# Nanobody design against a putative NAD(P)H nitroreductase

The target is a putative NAD(P)H nitroreductase from Gammaproteobacteria.

Target sequence: MDALTALTTRRSSAKLCAPAPDAQAMAHIVSAMLRAPDHALLRPWRYLQVEGEGLSALGEVFVQAMLKRDPQLTPEAQARYRNMPLRAPLMLIGILSPVEHPKVPVHEQLLSAGCGLHAALLTAHALGFGGIWRTGDLAEDAHVKQALGLAAHEQIVGFLYLGSVDGEMRDKPQPEAAAHVRQWP

Starting nanobody: QVQLQESGGGLVQPGGSLRLSCAASGFGFRAESMYWVRQAPEKGLEWVSTIKADGSTKYYKESVKGRFTVSRDNAKNTLYLQMNSLKPEDAAQYYCATSDFGIFEGEFDYRGQGTQVTVSS

In silico complex, binder last:
């Protein structure tokens, strides 16, 4: 897929199945991810790749996090949270590892890490895979952060699910350029 | 199985009020953020409001701030949206929604059938 087509047709796909991107595809995805714009070459990111039994282990982490929030969680709800990471054959977890710097505030470092995850999703699309970037309460959860080995100053930028697209994709509304872009002055 | 059932919609004059309810089951309602979204004819889904699990933190689309109030009753697994000073642009199908991890882009994983709000002079 050419670059312009990939950039203008990229979308999230929540219904994913095997096969995951193979080692060669993942090498391209990682290469693109690490080219994210980065002020002062700080590289304020790290990534966890989760697949196979690691997805099941992450599911147990999610169940424990949700049980801490609601100890009366039903077995049905627990099974649902346990199965969340299994919705794709591979997950990349993006982590902001911010660096103290006199001229690069943390919010710019967060933008760099976000550009990396976006580039990963875009490259997966260009290679014929699908993915979806998820965040939410589990990404901010103290138990999840501790279980994944995050330091106190680190934060999860997102859970990037990757796999082959399974099923029909919905149309995405095109925003009007005039509503968002205006000539200045 | 996640089930969400909205109610409380109806026809109201501009400046009027409505209170929407959402009965929830099949997931850890007490432990999850909940959302109100809406869809007007010929438009995509639009985020309206978010409330965190314990009810302490609430977020609103700028155009509804000061007019809408989201709340939740965790004992009854029920989400609410109090809509005051309704305007014609608020007319839409209103849905309560949730997602397994939240969604950075696109639609929510789960939403109900919706309840219609119509604002007419």
């Amino acid at each position: 897929m050419d670059a312009l087509t990939a950039l203008t047709t990229r979308r999230s796909s929540a219904k994913l199945c095997a096969p995951a991107p193979d080692a060669q595809a993942m090498a391209h995805i990682v290469s693109a991810m690490l080219r994210a714009p980065d002020h002062a070459l700080l590289r304020p990111w790290r990534y966890l790749q989760v697949e196979g039994e690691g997805l099941s282990a992450l599911g147990e982490v999610f169940v424990q996090a949700m049980l801490k929030r609601d100890p009366q969680l039903t077995p049905e709800a627990q099974a649902r949270y346990r199965n969340m990471p299994l919705r794709a054959p591979l997950m990349l977890i993006g982590i902001l590892s911010p660096v103290e710097h006199p001229k690069v505030p943390v919010h710019e470092q967060l933008l760099s890490a976000g550009c990396g995850l976006h580039a990963a999703l875009l490259t997966a699309h260009a290679l014929g895979f699908g993915g979806i970037w998820r965040t939410g309460d589990l990404a901010e959860d103290a138990h999840v952060k501790q279980a994944l080995g995050l330091a106190a100053h680190e934060q999860i930028v997102g859970f990037l699910y990757l796999g082959s697209v399974d099923g029909e994709m919905r149309d995405k509304p095109q925003p009007e350029a005039a509503a968002h872009v205006r000539q200045w002055p | 199985q996640v089930q969400l059932q909205e109610s409380g919609g109806g026809l109201v004059q501009p400046g009027g009020s409505l209170r929407l309810s959402c009965a929830a089951s099949g997931f850890g309602f007490r432990a999850e953020s909940m959302y109100w979204v809406r869809q007007a004819p010929e438009k995509g889904l639009e985020w309206v409001s978010t409330i965190k699990a314990d009810g302490s933190t609430k977020y609103y689309k700028e155009s509804v701030k000061g007019r809408f109030t989201v709340s939740r009753d965790n004992a009854k697994n029920t989400l609410y949206l109090q809509m005051n000073s309704l305007k014609p642009e608020d007319a839409a199908q209103y849905y309560c929604a949730t997602s397994d991890f939240g969604i950075f882009e696109g639609e929510f994983d789960y939403r109900g059938q919706g309840t219609q709000v119509t604002v007419s002079s």

All structures here are modeled, and every effect on binding is a prediction drawn from them rather than a measurement.

## The middle of CDR3 and its partners in CDR1

Trial 1 makes F101W in the starting design, the first template (numbering is sequential along each chain). The binder's Phe101 nestles among target Phe62, Met84, Arg134, Thr135, Phe159 and Tyr161, and shares a backbone hydrogen bond with target Gly136. With F101W, the binder is expected to bind less tightly. The model gives no reliable pose, so the new contacts are unknown. The larger indole may not fit the pocket as the phenyl ring does.

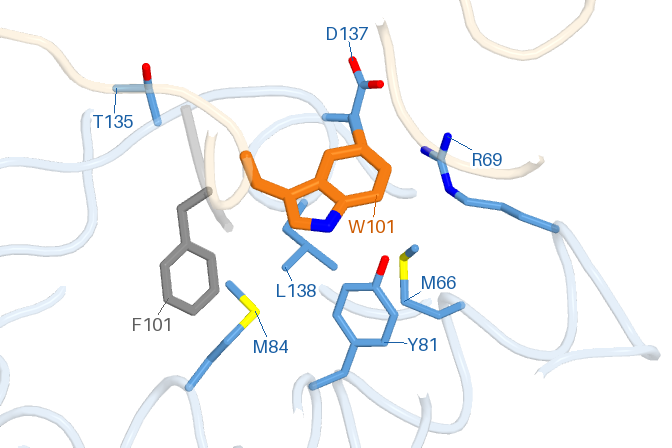
F101W near target Met84, Thr135 and Leu138, with the old side chain in gray, the new one in orange and target residues in blue. The close-ups each come from a single predicted structure, whose polar contacts are dashed; the text goes by what most predictions agree on, which may be fewer bonds.

Trial 2 is G28Q+F101I. The binder's Gly28, in CDR1, hydrogen-bonds through its backbone to target Tyr81, while Phe101 occupies the same pocket as before. Predicted binding after G28Q+F101I is weaker, and the binder cannot be placed with confidence. Branched isoleucine may be a poor substitute for a flat ring, but the loss of a flexible glycine could also be responsible.

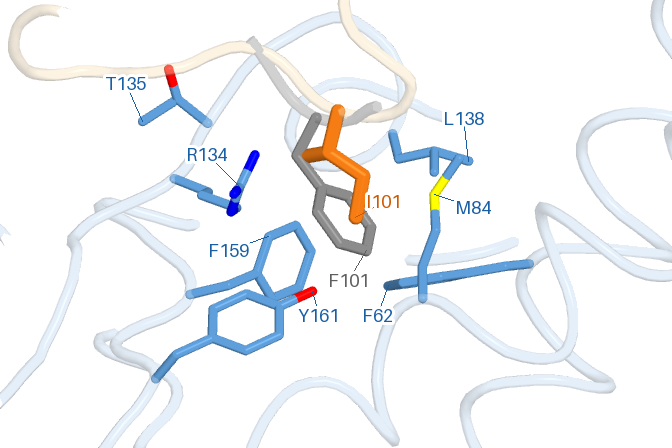
F101I among target Phe62, Met84, Phe159 and Tyr161.

Trial 3 is E32D+E105M. The binder's Glu32 rests against target Met66 and Tyr81, hydrogen-bonding to the latter. Its Glu105 forms salt bridges with target Arg10 and Lys172 and a hydrogen bond with target Ser12. Versus the template, E32D+E105M is predicted to bind worse. No dependable pose emerges. Shortening one acid and removing the other's charge could each cost polar contacts.

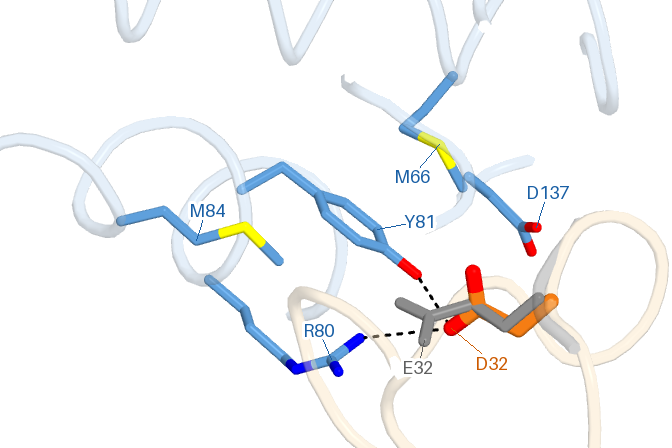
E32D with target Met66, Arg80 and Tyr81.

Trial 4, E32V+S33Y, changes the same CDR1 glutamate and its neighbor Ser33, whose backbone and side chain both hydrogen-bond to target Asp137. After E32V+S33Y, the binder is expected to show a loss in affinity relative to the template. Its placement is uncertain. Valine cannot supply the hydrogen bond to target Tyr81, and tyrosine may be too bulky for the serine's spot.

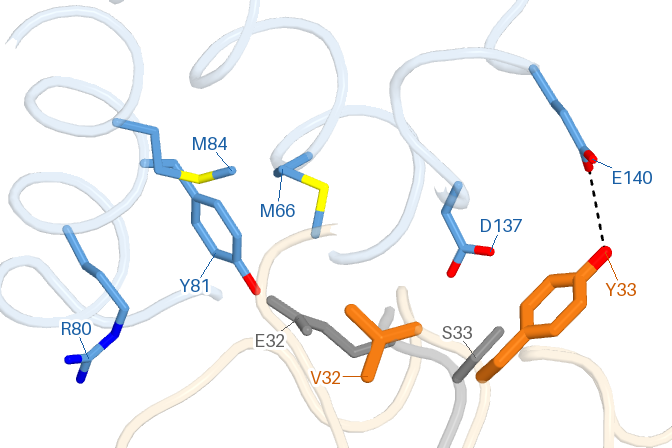
E32V+S33Y with target Met66, Tyr81, Asp137 and Glu140.

Trial 5, F101K, replaces the binder's ring in the largely hydrophobic pocket around target Met84 and Phe159. With F101K, the binder is expected to bind less tightly. There is no trustworthy structure to inspect, but burying a positive charge next to target Arg134 would probably be costly.

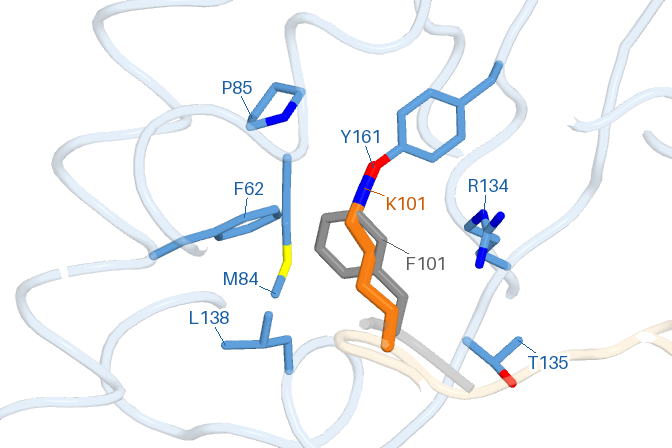
F101K with target Phe62, Met84, Arg134 and Tyr161.

## CDR3 at the target's basic residues and strand

Trial 6 is G28A+E105D. The binder's Gly28 holds target Tyr81 by a backbone hydrogen bond, and its Glu105 reaches target Arg10, Ser12 and Lys172. Computed binding after G28A+E105D is weaker, so the starting design remains the template. The pose is unresolved. Aspartate keeps the charge but may lack the reach, or alanine may strain CDR1.

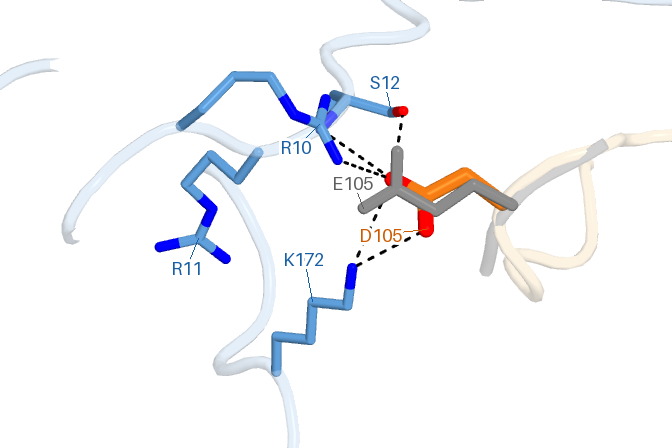
E105D with target Arg10, Arg11, Ser12 and Lys172.

Trial 7 is F104E+D109M. The binder's Phe104 lies against target Trp133, and its Asp109 forms a salt bridge with target Arg134. Versus the template, F104E+D109M is predicted to bind far better, and this design becomes the template.

The binder's Glu104 now forms salt bridges with target Arg10 and Lys172 and hydrogen-bonds to both the backbone and side chain of target Ser12. Its Met109 has no stable contact, while its Asp100 takes up the salt bridge to target Arg134. Packing is lost between binder Glu32, Asp100 and Phe101 and target Met66, Arg87 and Phe62, respectively. CDR3 appears to reseat, putting position 104 in the basic site that Glu105 uses in the starting design. Either mutation could drive that shift.

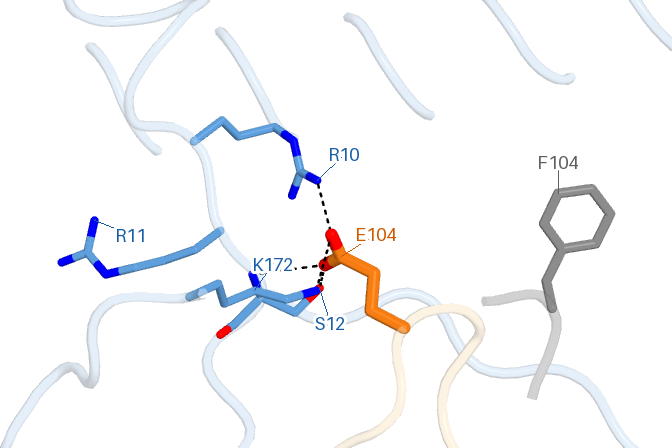
F104E with target Arg10, Ser12 and Lys172, the old binder laid onto the new pose.

Trial 8 is F101G+I103F. In this template, the binder's Phe101 only grazes target Arg134 and Thr135, while its Ile103 leans on target Trp133 and shares a backbone hydrogen bond with it. After F101G+I103F, the binder is expected to show a gain in affinity over the template, and both mutations are carried forward.

The binder's Gly101 pairs its backbone with that of target Thr135. Its Phe103 keeps both contacts with target Trp133, lies against target Thr135 and adds a backbone hydrogen bond to target Ser12. Binder Glu105 gains a salt bridge to target Arg11, although binder Asp100 leaves target Met84 and binder Tyr110 loses its hydrogen bond to target Arg80. Removing an underused ring and adding one nearby probably lets the loop lie closer along the target's strand.

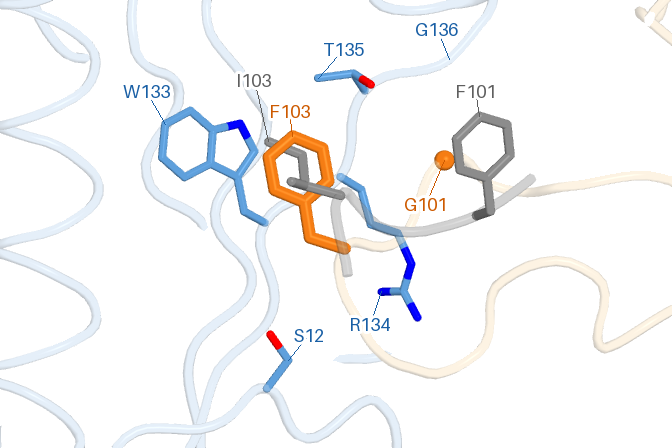
F101G+I103F with target Ser12, Trp133, Arg134 and Thr135.

## CDR2, CDR1 and the target's acidic residues

Trial 9 is K52R+Y110W. The binder's Lys52, in CDR2, forms a salt bridge with target Glu140, and its Tyr110 sits against target Arg80. With K52R+Y110W, the binder is expected to bind about as tightly, and the template is unchanged. The new arginine pairs with both target Asp137 and Glu140, and the tryptophan still rests on target Arg80. The extra salt bridge may gain little over contact with water, or the two mutations may offset each other.

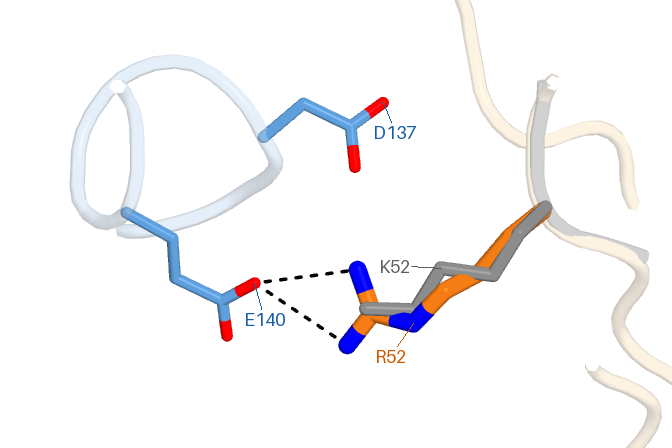
K52R with target Asp137 and Glu140.

Trial 10 is R30H+A31Q. The binder's Arg30 lies against target Asp70 in a salt bridge. Its Ala31 tucks against target Met66 and Arg69, with a backbone hydrogen bond to the latter. Predicted binding after R30H+A31Q is far weaker, and the model finds no convincing arrangement. Histidine, shorter and mostly neutral, probably gives up the salt bridge, while glutamine may crowd the target's helix.

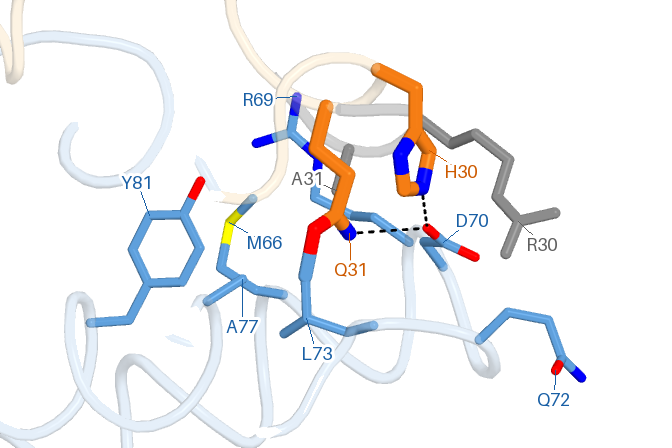
R30H+A31Q with target Met66, Arg69, Asp70 and Tyr81.

## The flanks of CDR3 and the target's arginines

Trial 11 is D100K. The binder's Asp100 forms salt bridges with target Arg87 and Arg134. Versus the template, D100K is predicted to bind far worse. The lysine makes only a backbone hydrogen bond to target Arg134. Hydrogen bonds also disappear from binder Gln1 to target Glu76, and from binder Phe103 and Glu104 to target Ser12. A positive charge between two arginines probably turns attraction into repulsion and unsettles the rest of the loop.

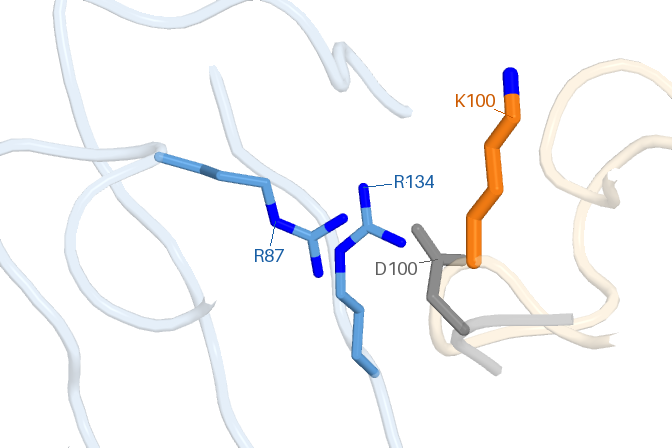
D100K with target Arg87 and Arg134.

Trial 12, D100W+F103L, replaces the same bridging aspartate along with the binder's Phe103, which contacts target Ser12, Trp133 and Thr135. After D100W+F103L, the binder is expected to show a large loss in affinity relative to the template. The tryptophan presses against target Met84 and Arg134 and pairs with the backbone of target Gly136. The leucine retains only the contacts with target Trp133, and binder Glu105 loses its bridge to target Arg11. The new packing apparently cannot repay the lost salt bridges and strand contact.

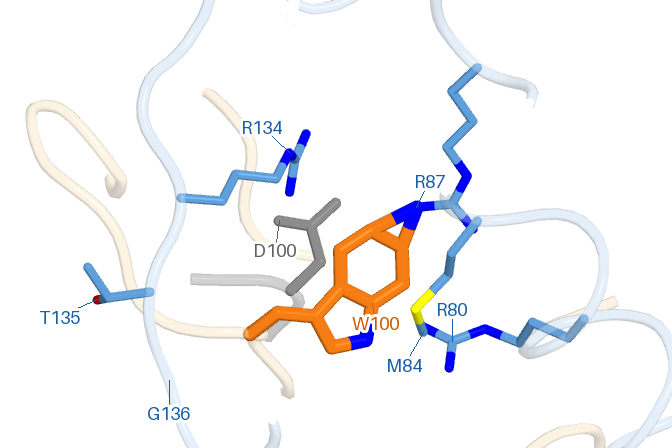
D100W with target Met84, Arg87, Arg134 and Gly136.

Trial 13 is Y110E. The binder's Tyr110 rests against target Arg80, on a helix. With Y110E, the binder is expected to bind more tightly, and the mutation joins the template. The glutamate forms a salt bridge with that arginine. As this is the only mutation, charge pairing likely serves this position better than aromatic contact.

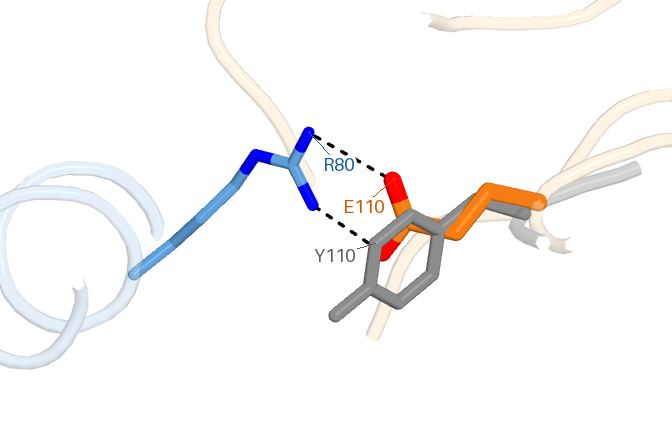
Y110E with target Arg80.

Trial 14 is T98M+E105I. The binder's Thr98 just brushes target Arg80, and its Glu105 now sits against target Ala14. Modeled binding after T98M+E105I is weaker. The methionine remains in marginal contact with target Arg80, and the isoleucine lies on target Ser12 and Ser13. Binder Glu32 regains target Met66, but loses a salt bridge it has in the template with target Arg80 and comes close to the like charge of target Asp137. That disturbance may explain the loss, as may removing an acid near the target's basic loop.

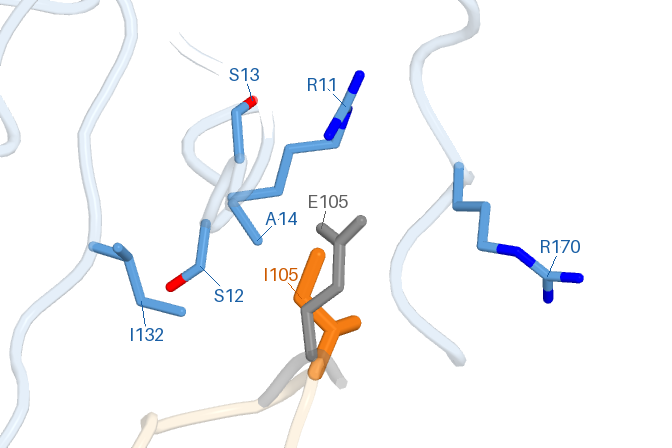
E105I with target Arg11, Ser12, Ser13 and Ala14.

## CDR3 beside target Thr135, and CDR1 beside the helix

Trial 15 is E32Q+G101F. The binder's Glu32 forms a salt bridge with target Arg80 and both touches and hydrogen-bonds to target Tyr81. Its Gly101 pairs with the backbone of target Thr135. Versus the template, E32Q+G101F is predicted to bind far worse.

The glutamine keeps the contacts with target Tyr81 but not the salt bridge. The restored phenylalanine leans on target Arg134 without the backbone bond. Binder Phe103 loses target Ser12 and Thr135, and binder Glu104 its packing against target Ser12. New contacts from binder Asp100 to target Met84 and from binder Glu107 to target Lys172 do not compensate. The ring may lift the loop off the strand, though the lost charge could matter too.

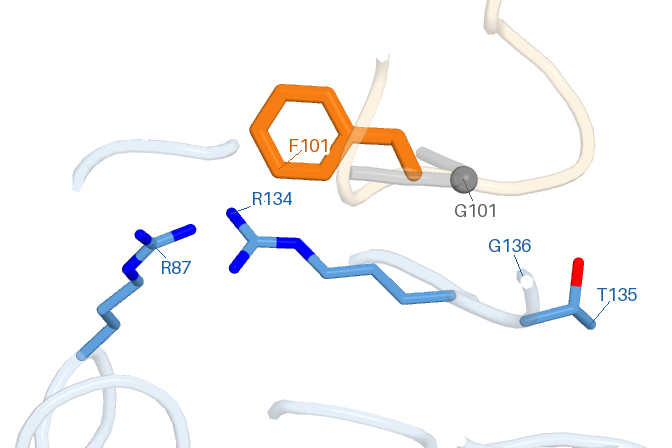
G101F with target Arg87, Arg134, Thr135 and Gly136.

Trial 16 is F27W+G101S. The binder's Phe27 skims target Ala77, Arg80 and Tyr81, and its Gly101 holds the backbone of target Thr135. After F27W+G101S, a large loss in affinity is predicted relative to the template. The tryptophan settles against target Arg80, but the serine loses the backbone bond and only grazes target Arg134 and Thr135. Packing also disappears between binder Asp100 and target Arg134, and between binder Glu105 and target Ala14. Even a small side chain may displace the loop, although the tryptophan's share is unknown.

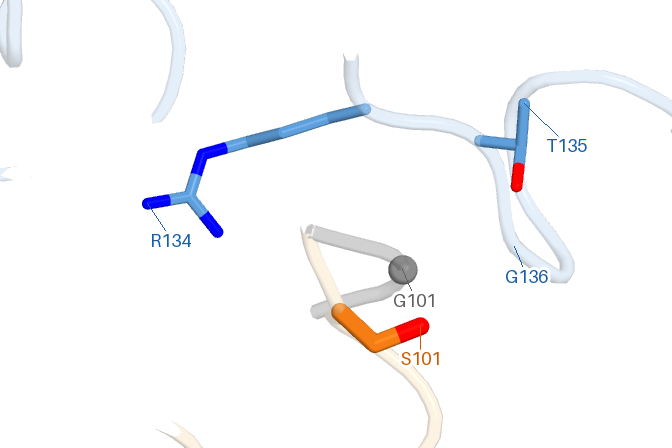
G101S with target Arg134, Thr135 and Gly136.

Trial 17, G101N, changes only the binder's glycine that pairs with target Thr135. With G101N, the binder is expected to bind less tightly, so the template stands. The asparagine loses the backbone bond and scarcely reaches target Arg134. Binder Asp100 and Glu105 lose the same packing as in trial 16, while binder Phe27 and Asp100 gain contact with target Arg80 and Met84, respectively. This single mutation suggests that the reseated loop relies on glycine's small size or backbone freedom.

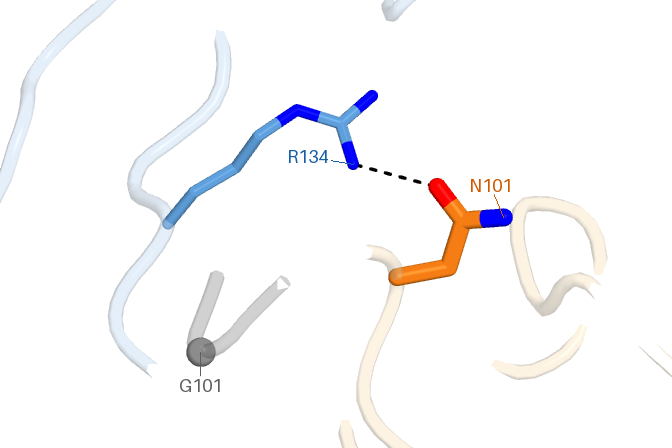
G101N with target Arg134, the old binder laid onto the new pose.

## The whole interface

The best design is that of trial 13, carrying F101G+I103F+F104E+D109M+Y110E. It is predicted to bind far better than the starting design, and its interface is modeled with confidence.

Final sequence: QVQLQESGGGLVQPGGSLRLSCAASGFGFRAESMYWVRQAPEKGLEWVSTIKADGSTKYYKESVKGRFTVSRDNAKNTLYLQMNSLKPEDAAQYYCATSDGGFEEGEFMERGQGTQVTVSS

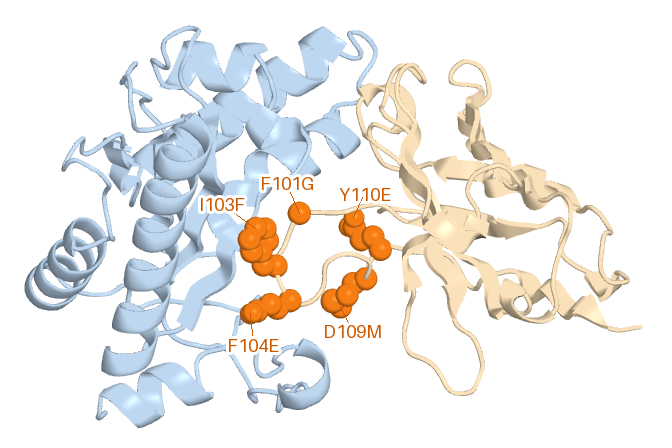
The final complex, with the target in pale blue, the binder in pale orange and the side chains that differ from the start as orange spheres.

The predictions favor an acidic CDR3 matched to the target's basic residues: binder Asp100 with target Arg87 and Arg134, binder Glu104 with target Arg10 and Lys172, and binder Glu110 with target Arg80. Single mutations support the acids at 100 and 110. Glu104 is tested only alongside Met109, which has no lasting contact of its own.

Along target Trp133 to Thr135, the models favor close backbone pairing, with glycine at binder position 101 and an aromatic ring at 103. The preference at 101 depends on the pose: phenylalanine beats the replacements tried in the starting design, but glycine is favored once the loop shifts.

Outside CDR3, the favored binder keeps Arg30, Glu32 and Lys52 opposite target Asp70, Arg80 and Glu140, and small residues at its own positions 28, 31 and 33. This evidence is less direct, since it comes from paired mutations.

The predictions argue against a positive or bulky neutral residue at binder position 100, a side chain at 101 in the reseated loop, and crowding or neutralizing the CDR1 contacts. Above all, they disfavor trading a salt bridge or backbone hydrogen bond for extra packing.